Designing an antibody Fv against the RimO TRAM domain

The target was the TRAM domain of ribosomal protein uS12 methylthiotransferase RimO from Leptospira biflexa serovar Patoc.

Target sequence: QNRIGKIYPCVVDEVLDDGAIVRRLQDAPEIDEVVYVETKDLKLGQFGKVRVDSFYELDMSGTWVD

Starting Fv, numbered sequentially along each chain: VH: QVQLQESGPGLVKPSETLSLTCTVSGGSIGSGGYRWGWIRQPPGKGLEWIGSISSTENTKYNPSLKSRVTISVDTSKNQFSLKMNSMTAADTAVYYCARLFYVISKGDGYRVTEAMDYWGQGTLVTVSS VL: QSALTQPPSVSGAPGQRVAISCTGSSANIGGGYSVHWYQQLPRTAPKLLIYGASRRFSGVPDRFSGSQSGTSASLVITGLQPEDEADYFCQSYDKSLKADVFGTGTKVTVL

A model of the two together, with the target as the first chain:
């Protein structure tokens, strides 16, 4: 809930058909909290920023911010 | 609490265009994080996903219907809409609007699906001469 | 030929356990796409019951549970109540069809 609207530095962890899974850089590797972004053409390992738009229990979605 | 309400004509002539609007209250389309979708159900039959749209106007359509379907959003009115061309008797159904949220699962890699947490009450559209 | 197949009907007496299968393929459930379940009472819109295979939606009693394995999923109702008489649909994503897909539906009858 407190994460909605906040922007985090992130890295693309997996590229999917219609988007990507990104991981916030401040999370430890063992923390399994990822953000789904509906941005095409991202590349594995690409750095950027993500704004968290929704938080449904442990599932987050967001918007890639340049 | 988010609520969705379909509006539009209940009767459409063959070959004409269906136009439906879904009005969202108790929440904002423009805040992002969800998709807004249309699902239909012929009387006494199952459910068929038509398509969805995001607050940034990213559309996804069922490929079986894509040539006839346009989904649009008007964030200033907190509404989204469905237009479906070339209606036939086979398109007679109850049409629902719904809010879609993403569900992330992990196996060998990540997978994302959409679930529909809030639905409108549905509106029957009959295609008849 | 539906992407997700369910038995047309199941029945049970009050207090009994019923299970509803949802059979898919490698293009959907078997590909790791999670299953969601909806309850549709007569003449009403579907309501989300279970999402992400096994997570209960807000307000859903714990007598409803879900699971998913291989190419199939299951919804289980324990302690069957008269108000559970409804149609139940599974739903997932199918990568081959590039579409959200619903199961064929199961009518639950309480005897």

All structures and effects on binding described here were computed, not measured.

The first trial put valine in place of heavy-chain Tyr102, lysine in place of Val103 and tyrosine in place of Glu114. Tyr102 had touched target Tyr36, Glu38 and Ser61, while the others contributed little contact. The variant was predicted to bind more favorably than the starting design and became the incumbent, the basis for further mutations. Lys103 formed a salt bridge with target Asp59, and Tyr114 took over the hydrogen bond to Glu38. The more positive loop probably suited this acidic surface.

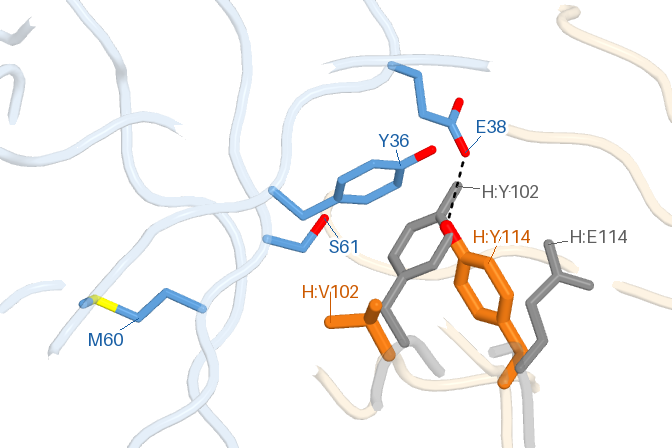
Valine and tyrosine in place of heavy-chain Tyr102 and Glu114 near target Tyr36 and Glu38, with old side chains gray, new ones orange and target residues blue. The close-ups each come from a single predicted structure, whose polar contacts are dashed; the discussion ignores those that don't recur across predictions.

The second trial put threonine in place of heavy-chain Arg35, proline in place of Arg99 and aspartate in place of Tyr110. Arg35 had paired with target Glu38, and Arg99 had grazed Tyr56. Tyr110 had rested against target Glu14, Ile21 and Val34 while hydrogen-bonding to Arg23 and Asp32. The predicted effect was a large downgrade to binding. The salt bridge vanished, and Asp110 sat beside target Glu14, suggesting repulsion.

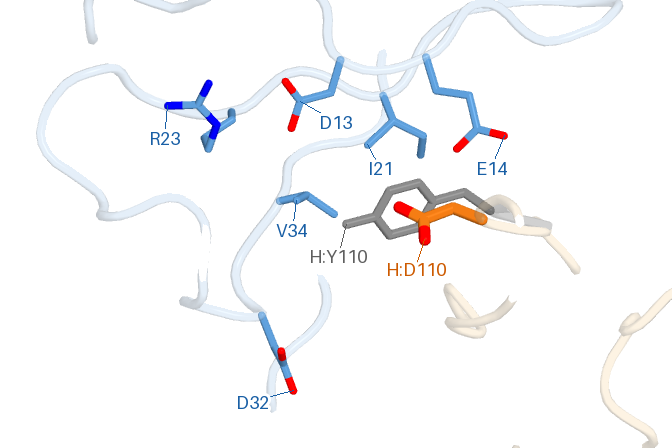
Aspartate in place of heavy-chain Tyr110, near target Glu14 and Ile21.

Next came arginine in place of heavy-chain Tyr110 and phenylalanine in place of Tyr114, the partner of target Glu38. Computed affinity was roughly preserved, and the incumbent stayed. Arg110 still lay against target Ile21 and Val34 and paired with Asp32, while Phe114 met target Tyr36. These contacts may have offset the lost hydrogen bonds.

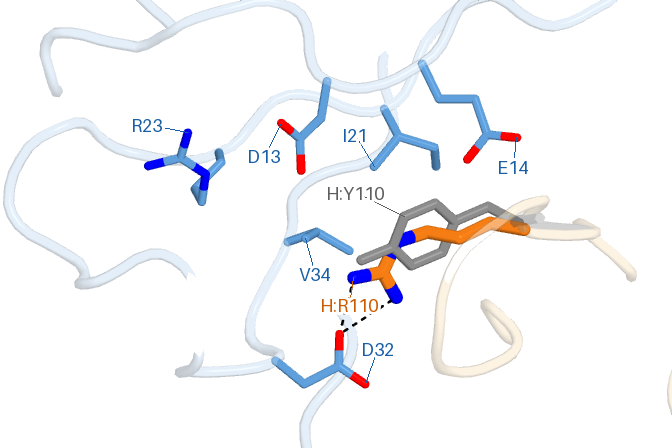
Arginine in place of heavy-chain Tyr110, near target Asp32 and Val34.

The fourth trial put histidine in place of heavy-chain Gly33, whose backbone bonded to target Ser54, and glutamine in place of Val102, which touched target Tyr36. Set against the incumbent, its modelled binding was inferior. Both new residues reached target Ser61, but heavy-chain positions 33 and 34 lost hold of target Ser54, apparently a poor exchange.

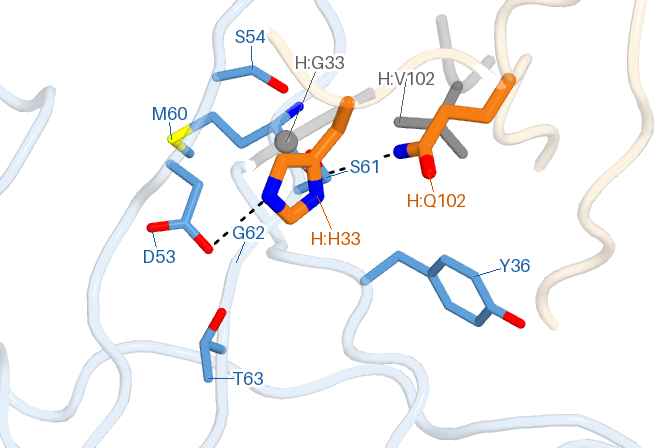
Histidine and glutamine in place of heavy-chain Gly33 and Val102, near target Ser54 and Ser61.

The fifth trial put serine in place of heavy-chain Gly32, glutamate in place of Ile104 and asparagine in place of Asp117. Gly32 had skimmed target Asp53, Ile104 had nestled among Ile21, Val34, Tyr36 and Asp59, and Asp117 had bonded to Tyr56. The target was predicted to be bound far worse. No reliable arrangement emerged, though a carboxylate on a hydrophobic patch beside an aspartate would plausibly be costly.

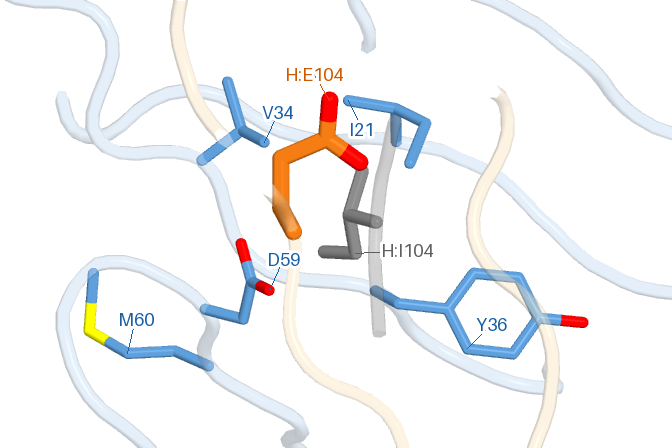
Glutamate in place of heavy-chain Ile104, overlaid on the incumbent's pose near target Val34 and Asp59.

The sixth trial put serine in place of heavy-chain Gly33, tyrosine in place of Phe101, which leaned on target Tyr56, and valine in place of Tyr110. The variant was computed to bind far less favorably. Ser33 and Tyr101 made new hydrogen bonds, but Val110, presumably too short, lost target Arg23, Asp32 and Val34.

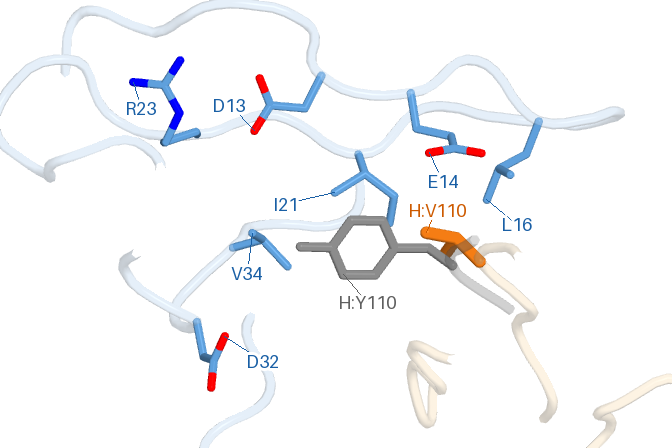
Valine in place of heavy-chain Tyr110, near target Ile21 and Val34.

The seventh trial put leucine in place of heavy-chain Phe101, glutamine in place of Ile104 and arginine in place of Lys106, which lay near the like-charged target Arg23. This amounted to a downgrade in predicted binding. Leu101 still touched target Tyr56, but Gln104 gave up target Ile21, Val34 and Tyr36, again suggesting a need for a nonpolar side chain there.

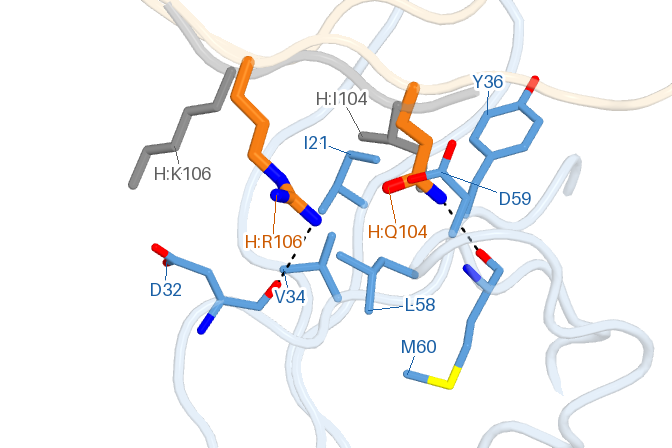
Glutamine and arginine in place of heavy-chain Ile104 and Lys106, near target Val34 and Asp59.

The eighth trial put tyrosine in place of heavy-chain Val102, lysine in place of Val112 and glutamate in place of Tyr114. Both valines had touched target Tyr36. Modelled affinity fell sharply. Although Lys112 paired with target Asp18 and Tyr102 regained Glu38, Glu114 found no lasting partner and Tyr110 lost its bonds to target Arg23 and Asp32. Those losses probably outweighed the gains.

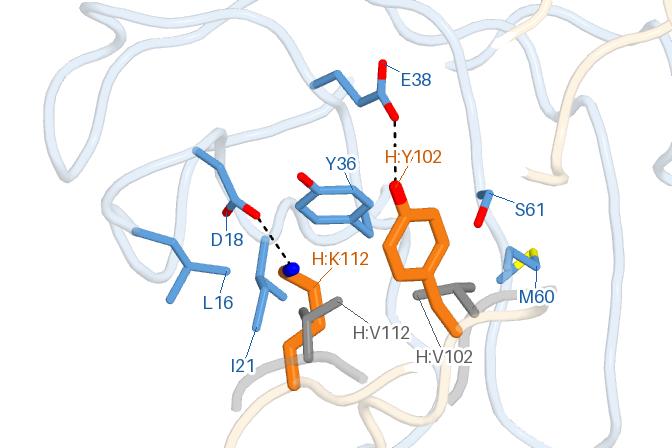
Tyrosine and lysine in place of heavy-chain Val102 and Val112, near target Asp18 and Tyr36.

The ninth trial put tyrosine in place of heavy-chain Arg99, proline in place of Tyr110 and lysine in place of Asp117, which bonded to target Tyr56. Computed binding proved far inferior to the incumbent's. Lys117 stayed against that tyrosine, but Pro110 lost the hydrogen bonds to target Glu14, Arg23 and Asp32, likely because proline has neither a backbone NH nor a polar tip.

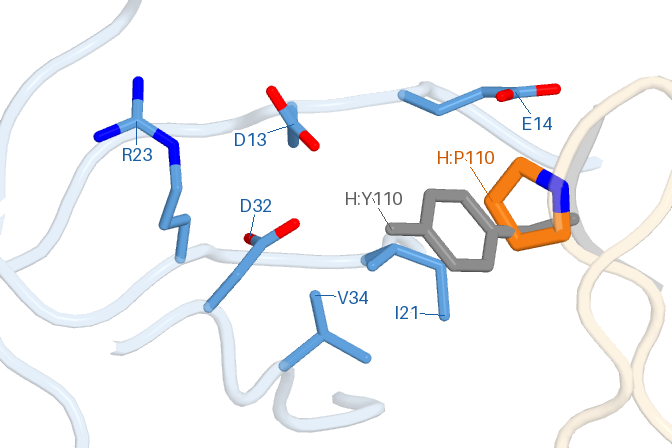
Proline in place of heavy-chain Tyr110, near target Glu14 and Arg23.

The tenth trial put leucine in place of heavy-chain Phe101, on target Tyr56, and glutamate in place of light-chain Tyr93, which grazed target Asp18. The target was expected to be bound better, and both mutations were carried forward. Leu101 kept its contact and Glu93 made no stable one. Heavy-chain Ser54 replaced Tyr114 in bonding to target Glu38, and light-chain Phe57 regained target Tyr56. The contacts did not clearly explain the improvement.

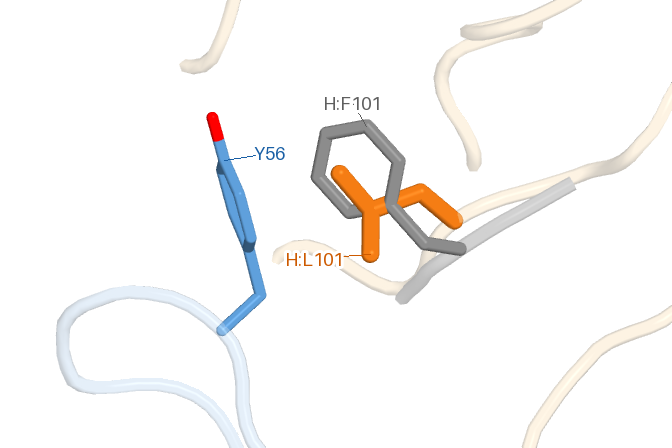
Leucine in place of heavy-chain Phe101, beside target Tyr56.

The eleventh trial put proline in place of heavy-chain Leu101, leucine in place of Tyr110 and asparagine in place of light-chain Tyr51. Leu101 and Tyr51 had both flanked target Tyr56. In the modelled complex, binding was far less favorable. Asn51 left that ring, Leu110 lost target Arg23 and Val34, and heavy-chain Ile104 lost its backbone bond to Asp59. Any of these could have contributed.

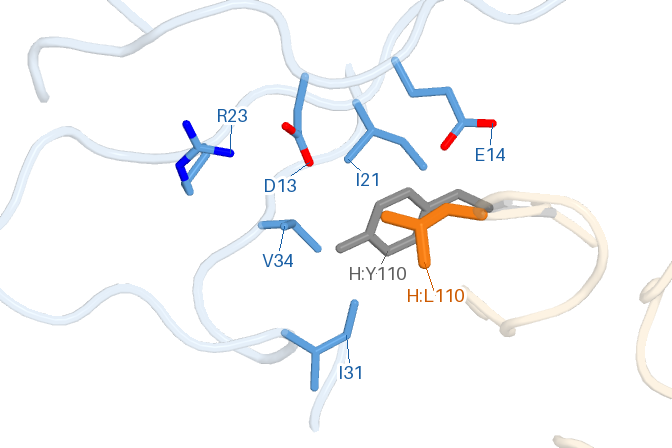
Leucine in place of heavy-chain Tyr110, near target Ile21 and Ile31.

The twelfth trial put valine in place of heavy-chain Ile104 and lysines in place of heavy-chain Arg111 and light-chain Arg55. The arginines had respectively brushed target Glu14 and paired with Glu57. Though conservative, the mutations were a predicted downgrade. Val104 fell short of target Val34 and Tyr36, and Lys55 lost the salt bridge, suggesting that reach mattered.

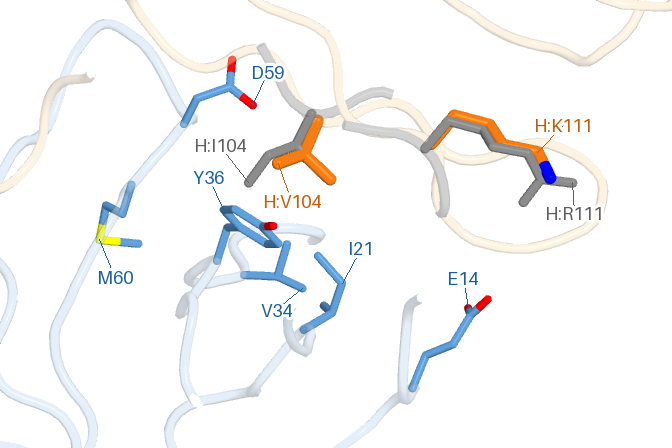
Valine and lysine in place of heavy-chain Ile104 and Arg111, near target Ile21 and Glu14.

The thirteenth trial put arginine in place of heavy-chain Lys103, paired with target Asp59, and leucine in place of Tyr114, then only skimming target Tyr36 and Glu38. Computed affinity dropped steeply. Arg103 kept the salt bridge, Leu114 disengaged and light-chain Phe57 left target Tyr56, modest changes that hardly explained so large a fall.

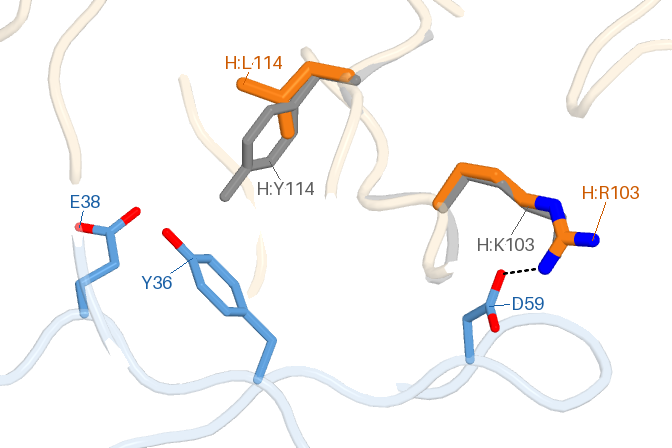
Arginine and leucine in place of heavy-chain Lys103 and Tyr114, near target Asp59 and Glu38.

The fourteenth trial put lysine in place of heavy-chain Thr56 and phenylalanines in place of Leu101 and Asp117. Only Leu101 had held a steady contact, with target Tyr56. Modelled binding was superior, and this variant became the incumbent. Lys56 hydrogen-bonded to target Thr63, Phe101 spread across target Ser54, Phe55, Tyr56 and Asp59, and Phe117 joined it on Tyr56. Broader aromatic packing probably helped, although no mutation was tested alone.

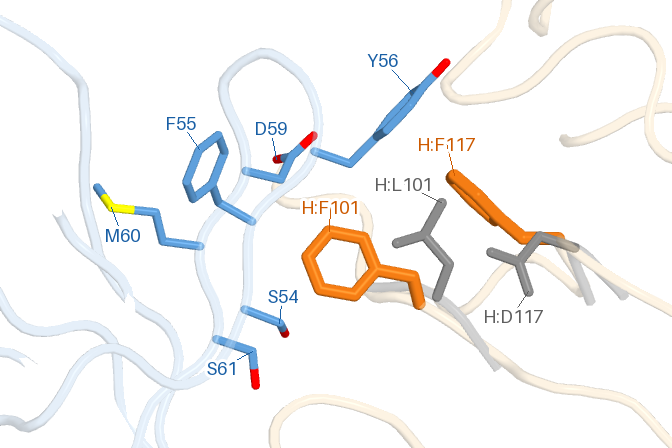
Phenylalanines in place of heavy-chain Leu101 and Asp117, near target Phe55 and Tyr56.

The fifteenth trial put histidine in place of heavy-chain Gly32, loosely beside target Asp53, and asparagine in place of Tyr34, which rested on target Ser54. The target was predicted to be held far more weakly. Asn34 scarcely reached that serine, and heavy-chain Gly33 and Phe101 lost it too, so the tyrosine may have braced its neighbors.

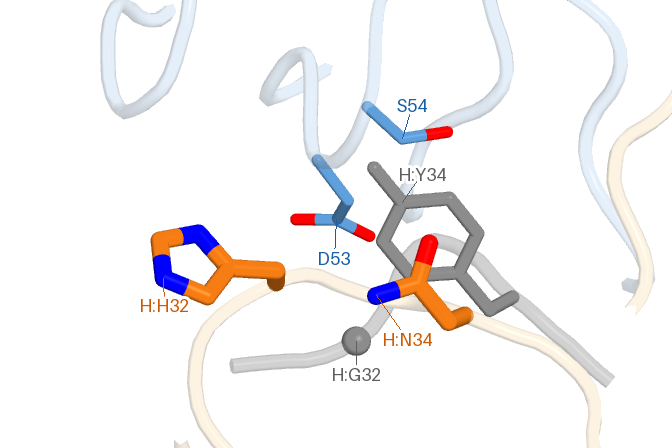
Histidine and asparagine in place of heavy-chain Gly32 and Tyr34, near target Asp53 and Ser54.

The sixteenth trial put valine in place of heavy-chain Lys103, the partner of target Asp59, and threonine in place of Tyr114, now engaging target Tyr36 and Glu38. The variant was predicted to bind less favorably. Neither replacement kept a firm contact, and light-chain Arg55 picked up target Asp59, seemingly without making up the difference.

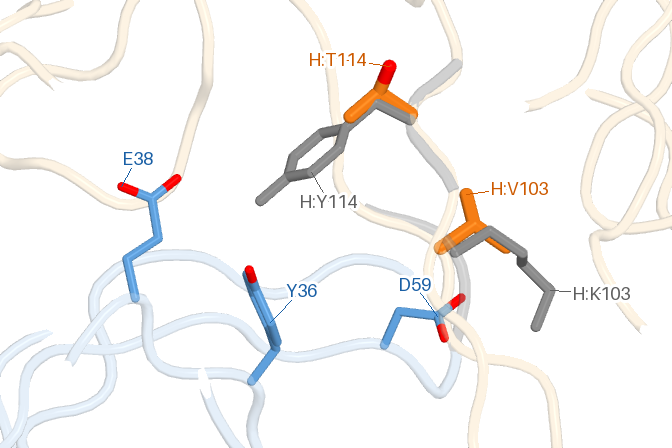
Valine and threonine in place of heavy-chain Lys103 and Tyr114, near target Asp59 and Tyr36.

The seventeenth trial put aspartate in place of heavy-chain Tyr34, threonine in place of Tyr110 and arginine in place of Tyr114. These rings had covered target Ser54, Val34 and Tyr36, respectively. Predicted affinity fell heavily. The replacements made polar contacts with target Ser54, Glu14 and Glu38, which apparently could not compensate for the lost packing.

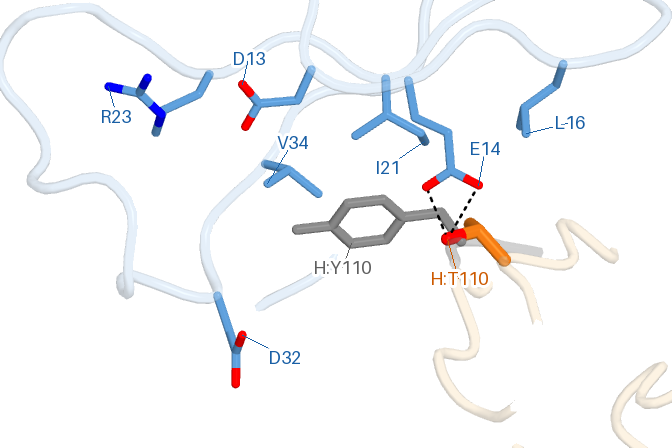
Threonine in place of heavy-chain Tyr110, near target Glu14 and Val34.

The eighteenth trial put glycine in place of heavy-chain Ser31, lysine in place of Gly32 and isoleucine in place of Tyr34, all neighbors of target Asp53 or Ser54. Against the incumbent, computed binding was far inferior. The complex could not be modelled with confidence, so distortion of this loop remained only a possible cause.

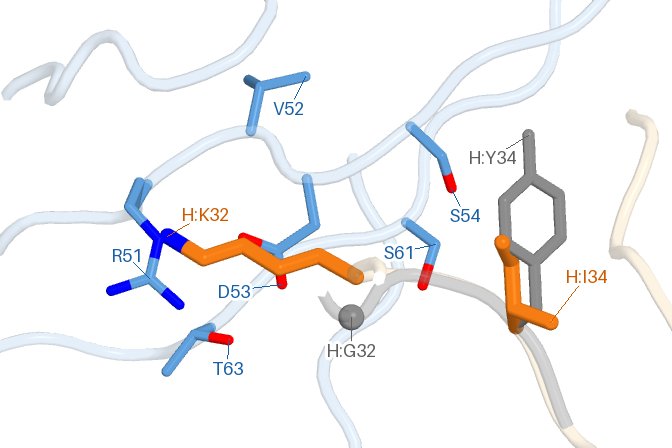
Lysine and isoleucine in place of heavy-chain Gly32 and Tyr34, overlaid on the incumbent's pose near target Asp53 and Ser54.

The best design came from the fourteenth trial and was predicted, with a confidently modelled interface, to bind far better than the start. It carried heavy-chain Lys56, Val102, Lys103, Tyr114 and Phe117 and light-chain Glu93, with heavy-chain Phe101 restored.

Final sequence: VH: QVQLQESGPGLVKPSETLSLTCTVSGGSIGSGGYRWGWIRQPPGKGLEWIGSISSKENTKYNPSLKSRVTISVDTSKNQFSLKMNSMTAADTAVYYCARLFVKISKGDGYRVTYAMFYWGQGTLVTVSS VL: QSALTQPPSVSGAPGQRVAISCTGSSANIGGGYSVHWYQQLPRTAPKLLIYGASRRFSGVPDRFSGSQSGTSASLVITGLQPEDEADYFCQSEDKSLKADVFGTGTKVTVL

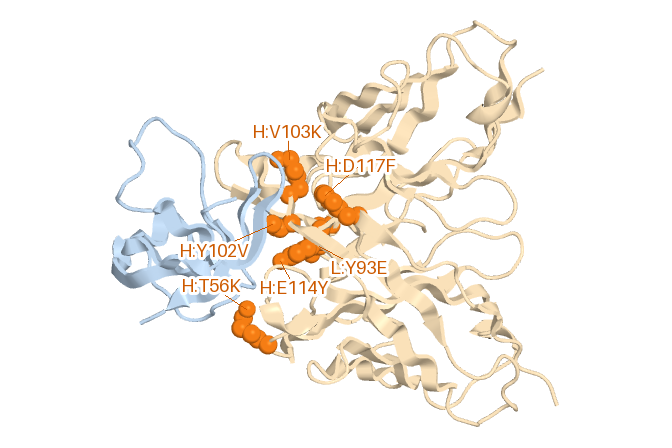
The final complex, with the target pale blue, the binder pale orange and side chains differing from the start as orange spheres.

Overall, the predictions favored a third heavy-chain hypervariable loop that covered the target's nonpolar patches while complementing the surrounding acids. Heavy-chain position 104 suited a hydrophobe with isoleucine's reach across target Ile21, Val34 and Tyr36. Position 110 suited a long side chain with a polar tip, namely tyrosine or, in one combination, arginine. Position 114 suited an aromatic ring near target Tyr36. Target Tyr56 was best surrounded by heavy-chain Phe101 and Phe117 and light-chain Tyr51 and Phe57, and target Ser54 by heavy-chain Gly33 and Tyr34. Heavy-chain Arg35 and Lys103 and light-chain Arg55 supplied countercharges to target Glu38, Asp59 and Glu57, respectively.

The predictions disfavored variants with polar or smaller residues at heavy-chain 104, short or purely aliphatic ones at 110, acids facing target acids, or changes across heavy-chain 31 to 34. Because mutations came in groups, these preferences remained inferences, but new polar contacts repeatedly failed to repay lost packing.